An antibody Fv against a parasitiform SH3 domain-binding glutamic acid-rich-like protein

The target was an SH3 domain-binding glutamic acid-rich-like protein from Parasitiformes, or possibly one domain of it: MVIKMYVSGISASKEVKKNQQRALMILESIKVPFESIDITEPGKEEDRDFMKEHCKKVDGVCTLPPHFFNEKEYCGDFEDFDQATEEDRLILFLKLDPSEYNLNGSHDRASAPKACTTTTA

The starting binder was this pair of antibody variable domains: VH: QVHLQQSGAELMKPGASVKISCKATGYTITDYFMEWVKQRPGHGLEWLGEIVPLLGLAHYNEKFKGKATFTTDTSSNTAYMQLSSLTSEDSAVYYCSRGDYQYGMDYWGQGTSVTVSS VL: DIVMTQATPSIPVTPGESVSISCRSNKSLQYVPGDYRLYWFLQRPGQSPRLLIFRASNRASGVPDRFSGSGSGTAFTLRISRVEAADVGIYFCLQNAFLPYTFGAGTKLELK

Folding the sequences together gives this model.
């Protein structure tokens, strides 16, 4: 399972850039496997079209980036992500198995699935 | 112009505590992680852990849990690490480093030498 | 903990030579497909570490193009073409795919 975060890199407003950085940091901190897809990069036209087809829309227009997918299944936009974070339900929002992940960064926090099986001397 | 300025060298007695500061300029600390790294001669580099200032979360290397405590002061854009119950094993150079999801530990402080005398 | 092994502790070098430094992990550092959480640092004498390569093969800003990273899975290489005197120091690899993050023991590059 790979979480896909669709972002706008070059042309994003100051607010969008801040929201994108916050979301990236949260995903990294909980060690959920994720890929950031910048829809403004050359060669990302198929990814951009996929996002636009499936993203949340208001009056026929996608809401602002970032947008979150579990593989190809839409999870929500930043407003949804932020609310899920505050309500301690981010793992469910991302459509991940709660038994494999822990929010809030304890020593029991799940890393990438099956990643933490090695011991050292 | 990202820069991390650490507090100066410390000469400490066993059993004392010390607090090392790491002041960031050129960026806002709530946008990144702050990583802490220990370096002793002959022991290489050891990751102590990290703090996520925006969330108030810290990940500690289990080896240093209870030894190191991370805090931040967002109003002064400064991260702190406190080392408690100092022993000679804590004599080292300690670095702070900015943590980024893409670049990793991309900017480092100059290091703070802690010497614990017997 | 993930063990990062830099098998060669020291490499004597003459300016102008090319050199390769290896780093191995005891588990794959693939975070997602195509993303290996392996980083290279240089620590010159008396200085803090400097990031050279991020995510196995990407050169950090301001790093000369004579530095390159390669590898995948559990085996990684830092290559330095046309070594300069300023390249002397200790090279460390780091993984951040698994907690706790762990460094290799380092490979010292020194003038013959």
């Amino acid at each position: 399972m790979v979480i896909k975060m669709y972002v706008s890199g070059i042309s994003a407003s100051k607010e969008v850039k801040k929201n994108q950085q916050r979301a990236l940091m949260i995903l990294e901190s909980i060690k959920v496997p994720f890929e950031s897809i910048d829809i403004t990069e050359p060669g990302k036209e198929e990814d951009r079209d996929f996002m636009k087809e499936h993203c949340k829309k208001v009056d026929g227009v996608c809401t602002l980036p970032p947008h979150f997918f579990n593989e190809k299944e839409y999870c929500g936009d930043f407003e949804d992500f932020d609310q899920a974070t505050e309500e301690d339900r981010l793992i469910l929002f991302l459509k991940l198995d709660p038994s494999e992940y822990n929010l809030n960064g304890s020593h029991d926090r799940a890393s990438a699935p099956k990643a933490c099986t090695t011991t050292t001397a | 112009q990202v820069h991390l300025q650490q507090s100066g060298a410390e000469l400490m007695k066993p059993g004392a505590s010390v607090k090392i500061s790491c002041k960031a300029t050129g960026y806002t600390i709530t946008d990144y992680f702050m990583e802490w790294v220990k370096q002793r001669p002959g022991h290489g580099l050891e990751w102590l852990g990290e703090i996520v200032p925006l969330l108030g979360l810290a990940h500690y290397n289990e080896k240093f849990k209870g030894k190191a405590t991370f805090t931040t002061d967002t109003s002064s854009n400064t991260a702190y690490m406190q080392l408690s119950s100092l022993t000679s094993e804590d004599s080292a150079v300690y670095y702070c480093s900015r943590g980024d999801y893409q670049y990793g530990m991309d900017y480092w402080g100059q290091g703070t030498s802690v010497t614990v005398s017997s | 903990d993930i063990v990062m092994t830099q098998a060669t502790p020291s490499i004597p070098v003459t300016p102008g030579e090319s050199v390769s430094i290896s780093c191995r992990s005891n588990k794959s550092l693939q975070y997602v497909p195509g993303d290996y959480r392996l980083y290279w640092f240089l620590q010159r004498p008396g200085q803090s570490p400097r990031l050279l390569i991020f995510r196995a093969s990407n050169r950090a800003s301001g790093v000369p193009d004579r530095f390159s990273g390669s590898g995948s899975g559990t085996a990684f290489t830092l290559r330095i073409s046309r070594v300069e005197a300023a390249d002397v120091g200790i090279y460390f690899c780091l993984q951040n795919a698994f907690l706790p993050y762990t460094f290799g023991a380092g490979t010292k590059l020194e003038l013959k």

Residues are numbered sequentially along each chain. All structures and binding effects described here came from calculation, with no experimental measurement.

The site centred on a target helix bearing Q21, R22, L24, M25, I26, E28 and S29, and continued through the loop residues K31, V32 and P33 into a strand at F34. The heavy chain covered the helix, largely with nonpolar side chains, while the light chain met the loop. Salt bridges joined heavy-chain E50 to target K31 and light-chain R37 to target E28. Each mutant was compared with the template, meaning the best design up to that point.

The first mutant combined heavy-chain D31R, L55R and Y101H with light-chain L99Q. In that order, the original residues had made a backbone hydrogen bond to target Q21, touched I26, lain against L24, E28 and F34, and touched K31. Predicted affinity was far lower. No reliable pose emerged, so no substitution could be singled out, though adding charge and polarity at nonpolar contacts may have contributed.

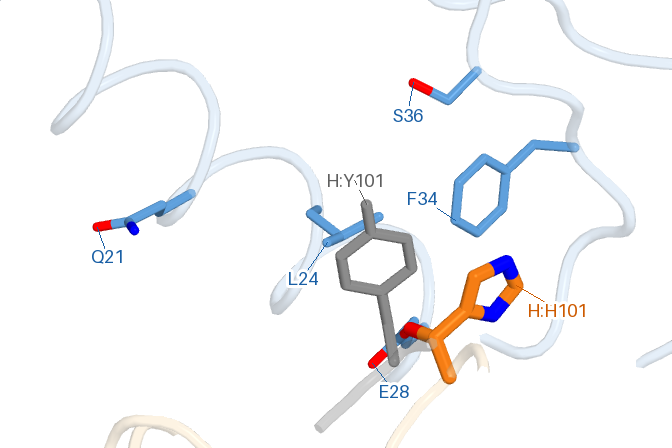
Heavy-chain Y101H near target L24, E28 and F34, with the old side chain gray, the new one orange and target residues blue, as in all close-ups. These views use one predicted model apiece and draw its polar contacts as dashes; a bond that most other predictions lack is treated as absent in the text.

Heavy-chain L55N was tried alone, replacing the leucine that rested on target I26. The modelled interaction got weaker. The asparagine only grazed target S29, and in the shifted pose light-chain Y101 no longer packed against target K31. An amide is similar in size to leucine but was probably a poor partner for an isoleucine.

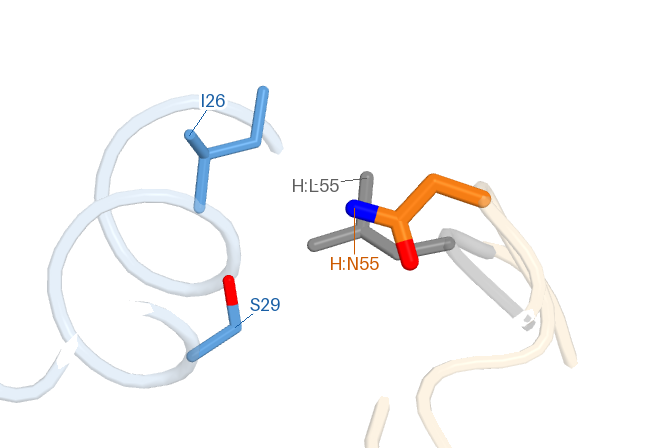
Heavy-chain L55N with target I26 and S29.

Heavy-chain V52D put a carboxylate where valine had contacted target M25 and S29. This mutant was a poorer predicted binder and could not be placed with confidence. Burying a charge beside methionine would plausibly have cost hydration with little in return.

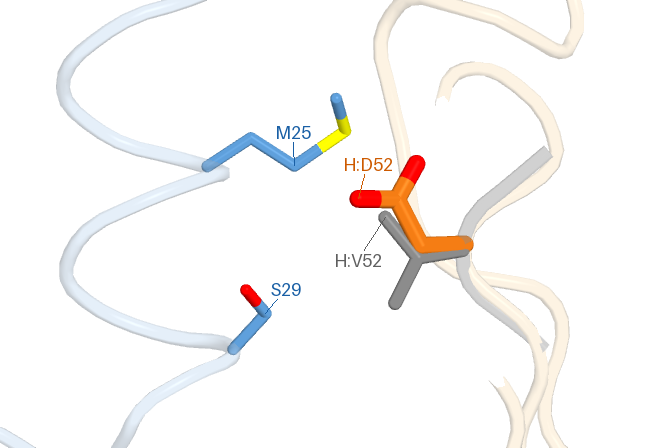
Heavy-chain V52D, laid onto the template's pose, with target M25 and S29.

Light-chain Y101E replaced a tyrosine that both hydrogen-bonded to target K31 and lay along it. Predicted affinity was about the same, and the template stayed. The glutamate formed a salt bridge with that lysine in a different pose, so the ion pair apparently made up only for what was lost.

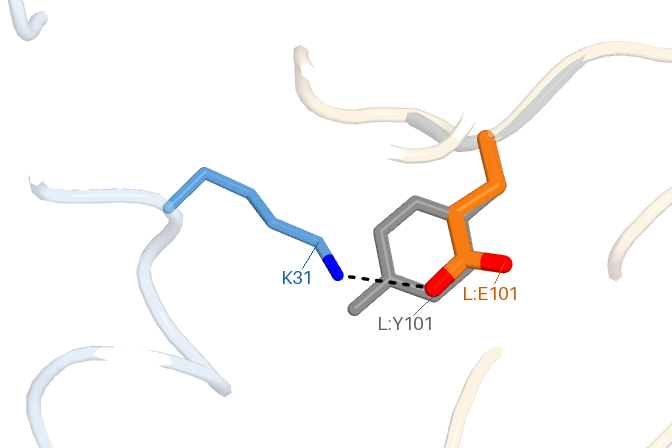
Light-chain Y101E with target K31, the old binder laid onto the new pose.

On the heavy chain, Y101I exchanged the CDR-H3 ring touching target L24, E28 and F34 for a branched aliphatic group. The calculation favored it, and it became the template. Isoleucine kept target L24 and E28 and traded F34 for M25, which suggested a better fit to the helix's nonpolar face. The shift also rearranged the surroundings of target K31. Its salt bridge with heavy-chain E50 disappeared and the like charge of light-chain R37 came close, but it gained packing from light-chain Y31 and a backbone hydrogen bond with light-chain N96.

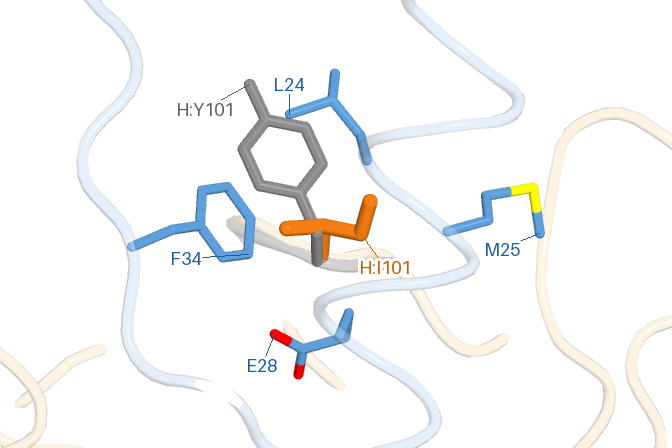
Heavy-chain Y101I with target L24, M25, E28 and F34, the old binder laid onto the new pose.

Heavy-chain Y32F removed the hydroxyl from a ring that only brushed target M25. The modelled interaction was essentially unchanged, and the substitution was not kept. Phenylalanine remained just as peripheral, although heavy-chain L55 now reached target M25.

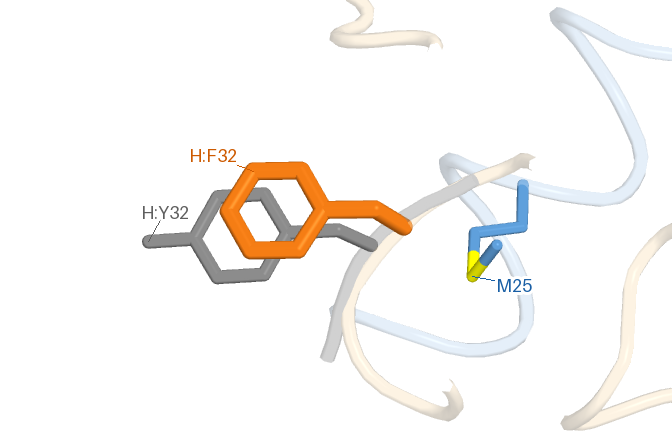
Heavy-chain Y32F with target M25.

The next mutant carried heavy-chain A58T and Q102V with light-chain F98Y and L99Y. Of the replaced residues, only the leucine had a steady contact in the template, with target K31. The combination was superior by the score, and all four substitutions were carried forward. Light-chain Y99 kept that contact and hydrogen-bonded to the backbone of target S29, while heavy-chain L55 gained target M25. The other new residues made no lasting contact. Y99 was thus the most visible candidate, but the gain could not be assigned to it alone.

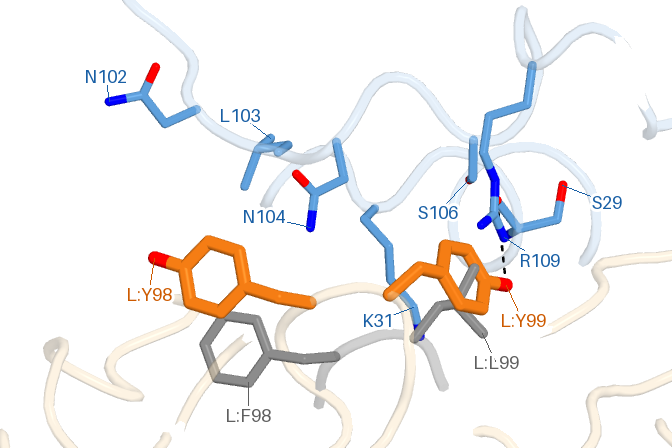
Light-chain L99Y and F98Y near target S29, K31 and R109.

Light-chain Y31F altered a tyrosine that lay against target K31, V32 and P33 and hydrogen-bonded to the V32 backbone. Predicted affinity was higher, making this the new template. The phenylalanine lost the hydrogen bond but extended its contacts to target F34, and heavy-chain V52 settled against target M25. The hydroxyl may have held the complex in a less favorable arrangement that its bond did not repay.

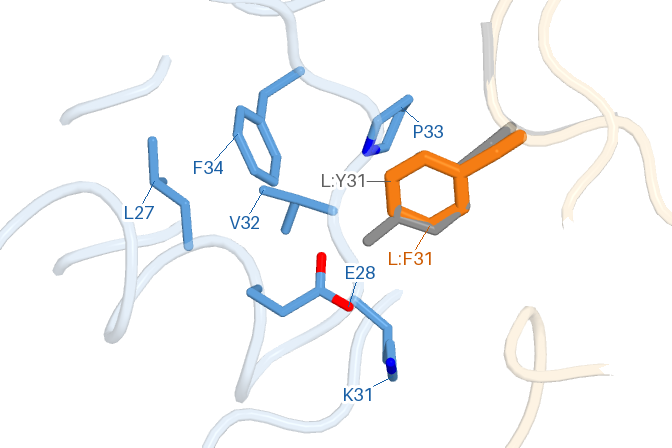
Light-chain Y31F with target K31, V32, P33 and F34.

Heavy-chain F33W enlarged the ring lying on target M25 and E28. The calculation disfavored it. Tryptophan touched the same residues, but heavy-chain V52 lost target M25 and heavy-chain I101 lost target E28. The bulkier indole seemed to displace its neighbours from the helix.

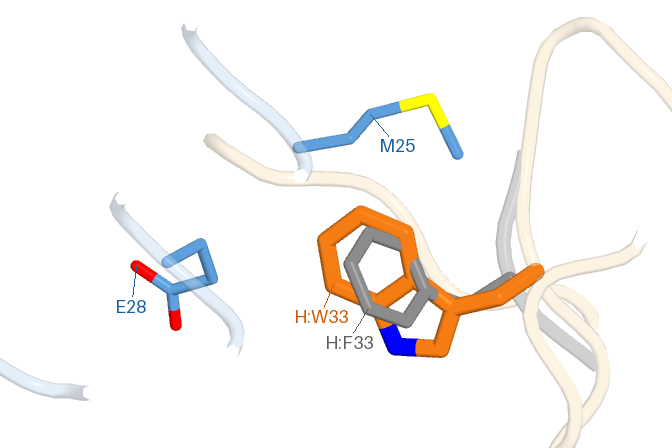
Heavy-chain F33W with target M25 and E28, the old binder laid onto the new pose.

Light-chain Y99D placed an acid where the tyrosine's steady partner was now target K31 alone. The result was a poorer predicted binder. Aspartate formed no salt bridge with the lysine and merely skimmed target G105 and R109, while heavy-chain V52 left target M25. A broad surface against the lysine probably mattered more here than an opposite charge.

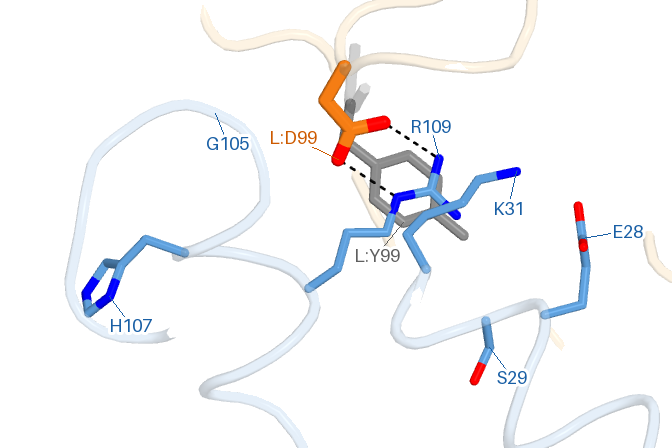
Light-chain Y99D near target K31, G105 and R109.

Light-chain Y99N offered a neutral amide in place of the same ring on target K31. The modelled interaction was weaker. Asparagine touched the lysine and hydrogen-bonded to the backbone of target S29, but heavy-chain D31 lost its bond to target Q21. The small side chain may have made its contacts at the expense of fit elsewhere.

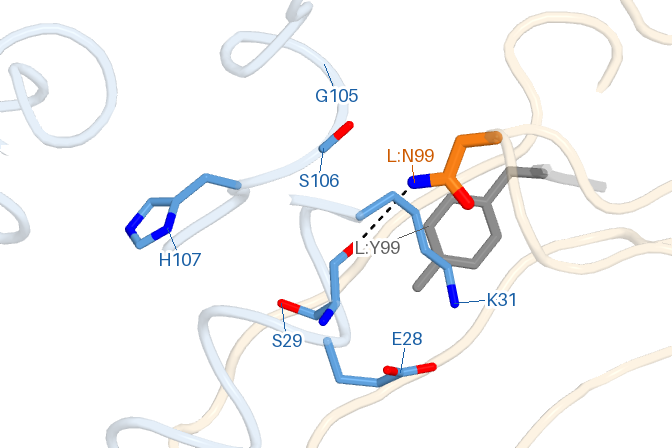
Light-chain Y99N with target S29 and K31.

Heavy-chain F33L was then combined with light-chain V32L, A97Y and Y98W. The phenylalanine had covered target M25 and E28, and the valine target V2, P33 and F34. The alanine had grazed target K31, and the tyrosine had come to rest on target R109. This mutant was far inferior by the score. Heavy-chain L33 found no steady partner, light-chain L32 lost target F34, and light-chain W98 moved to target K31, which light-chain Y97 still barely reached. Neighbouring contacts with target M25 and F34 also vanished, suggesting looser packing on both sides of the site.

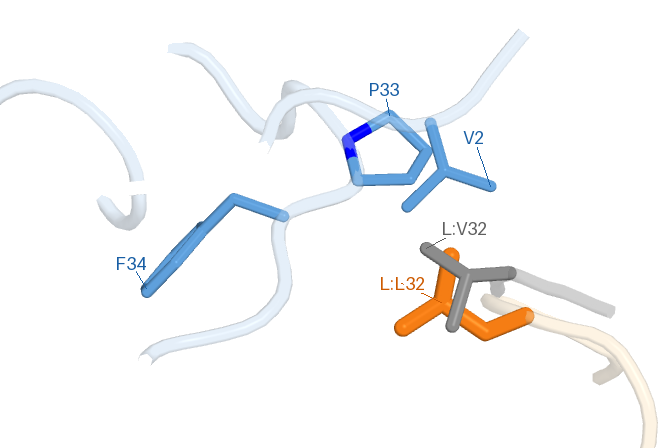
Light-chain V32L with target V2, P33 and F34.

Another mutant joined heavy-chain F33Y, L55F and I101S to light-chain A97K. The three heavy-chain residues had all met target M25, and between them R22, L24, I26 and E28, while the alanine lay at the edge of target K31. Predicted affinity fell sharply. With no dependable pose the cause stayed uncertain, but disturbed packing around the methionine and a new lysine near target K31 were both plausible.

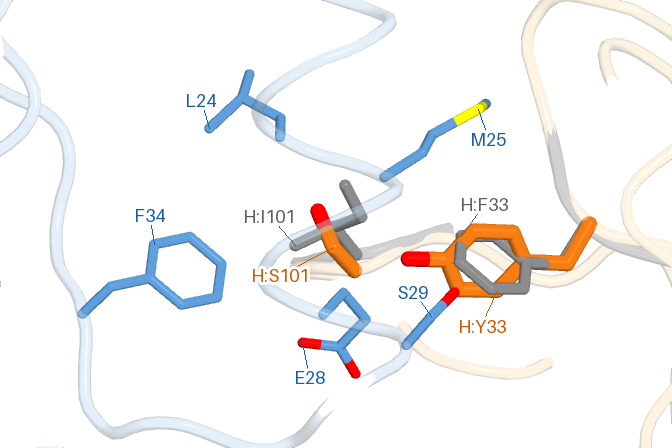
Heavy-chain F33Y and I101S, laid onto the template's pose, with target L24, M25, E28, S29 and F34.

Heavy-chain I101Y and light-chain F31Y and Y99L restored starting residues, alongside light-chain V32T. The template's residues had contacted, respectively, target L24, M25 and E28; K31 through F34; K31; and V2, P33 and F34. The calculation strongly disfavored the set. Heavy-chain Y101 swapped target M25 for F34 again, light-chain Y31 kept only target P33, and light-chain T32 lost target V2. Light-chain L99 still met target K31, but heavy-chain L55 lost target R22 and M25. This agreed with the earlier gains, although the threonine's share could not be separated.

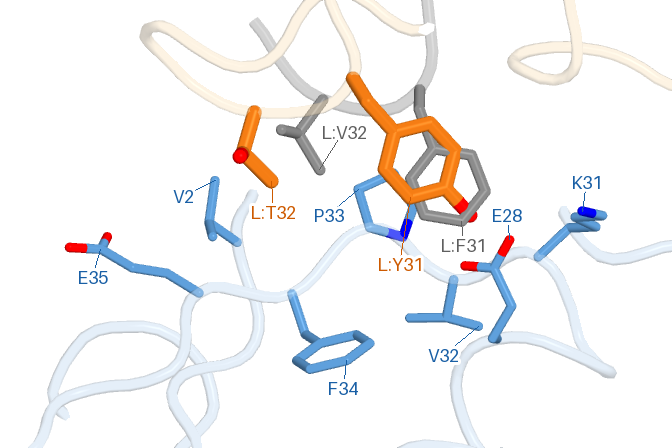
Light-chain F31Y and V32T with target V2, K31, V32, P33 and F34.

Light-chain Y99V tested a small hydrophobic residue in place of the ring against target K31. Predicted affinity was lower. Valine retained the contact in a shifted pose, so contacts alone did not explain the result. Like aspartate and asparagine, it may simply have offered too little surface.

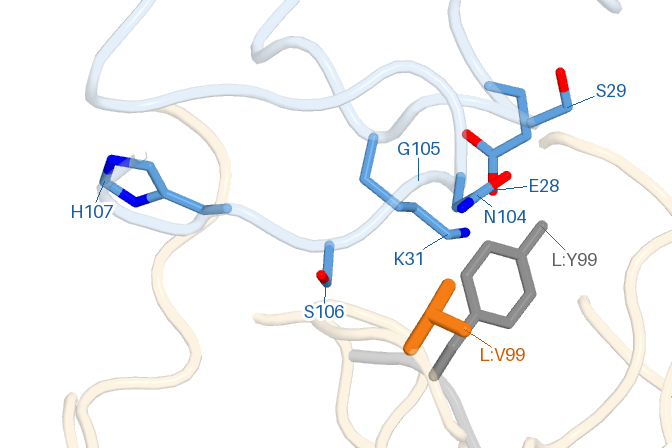
Light-chain Y99V with target E28, S29 and K31.

Heavy-chain F33P substituted proline for the aromatic ring on target M25 and E28. The mutant was inferior by the score. Proline touched only the methionine, which heavy-chain V52 lost, and a new backbone hydrogen bond between heavy-chain L54 and target R22 did not compensate. Given the tryptophan result, phenylalanine appeared to be about the right size, though proline may also have strained the loop.

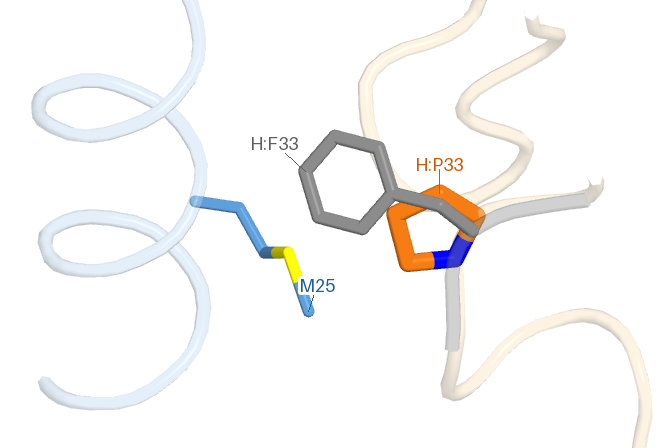
Heavy-chain F33P with target M25, the old binder laid onto the new pose.

Light-chain F31G deleted the side chain spanning target K31, V32, P33 and F34. Predicted affinity hardly changed, and the template was retained. Glycine only brushed target P33, but light-chain P33 gained a contact with target V2. The loop may have resettled to compensate, and the earlier benefit of Y31F perhaps owed more to removing tyrosine than to phenylalanine's own packing.

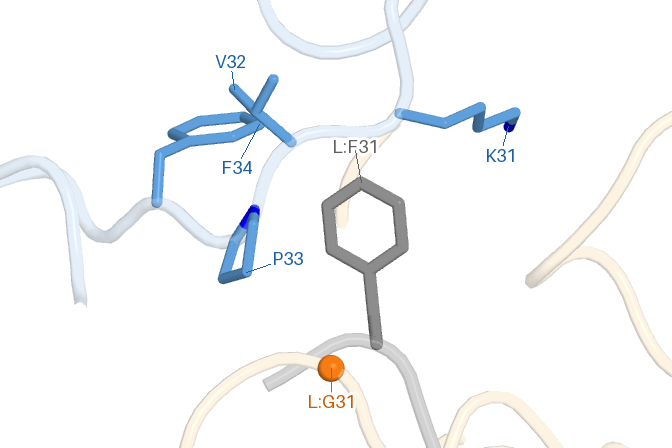
Light-chain F31G with target K31, V32, P33 and F34.

The best design carried heavy-chain A58T, Y101I and Q102V with light-chain Y31F, F98Y and L99Y. It was a far better predicted binder than the start and had a confidently modelled interface: VH: QVHLQQSGAELMKPGASVKISCKATGYTITDYFMEWVKQRPGHGLEWLGEIVPLLGLTHYNEKFKGKATFTTDTSSNTAYMQLSSLTSEDSAVYYCSRGDIVYGMDYWGQGTSVTVSS VL: DIVMTQATPSIPVTPGESVSISCRSNKSLQFVPGDYRLYWFLQRPGQSPRLLIFRASNRASGVPDRFSGSGSGTAFTLRISRVEAADVGIYFCLQNAYYPYTFGAGTKLELK

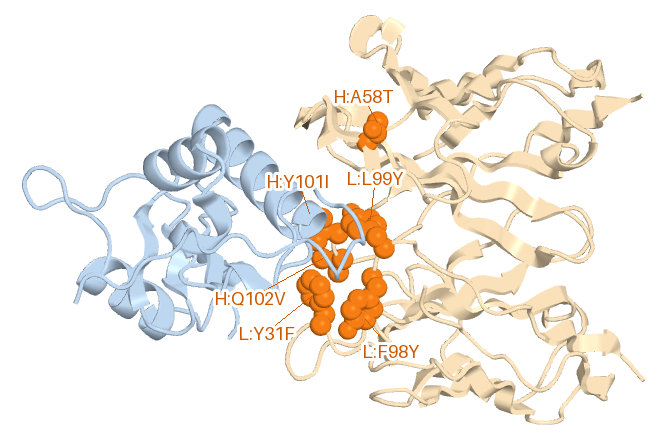
The whole final complex, with the target pale blue, the binder pale orange and side chains that differ from the start as orange spheres.

The predictions favored a close-fitting nonpolar cluster around target M25, made of heavy-chain F33, V52, L54, L55 and I101. Among these heavy-chain positions, 33 did best with phenylalanine, 101 with isoleucine rather than tyrosine, and 52 and 55 with their aliphatic residues. Beside target K31, the calculation preferred tyrosine at light-chain 99 to smaller side chains, while light-chain 101 accepted tyrosine or glutamate. Over target P33 and F34, light-chain 31 did better with phenylalanine than tyrosine but tolerated glycine, and light-chain V32 supplied packing. The salt bridge from light-chain R37 to target E28 persisted, though its importance was untested.

The predictions argued against polar or charged residues in the helix-facing cluster, against enlarging or shrinking heavy-chain F33, and against giving up packing for a hydrogen bond or an opposite charge near target K31.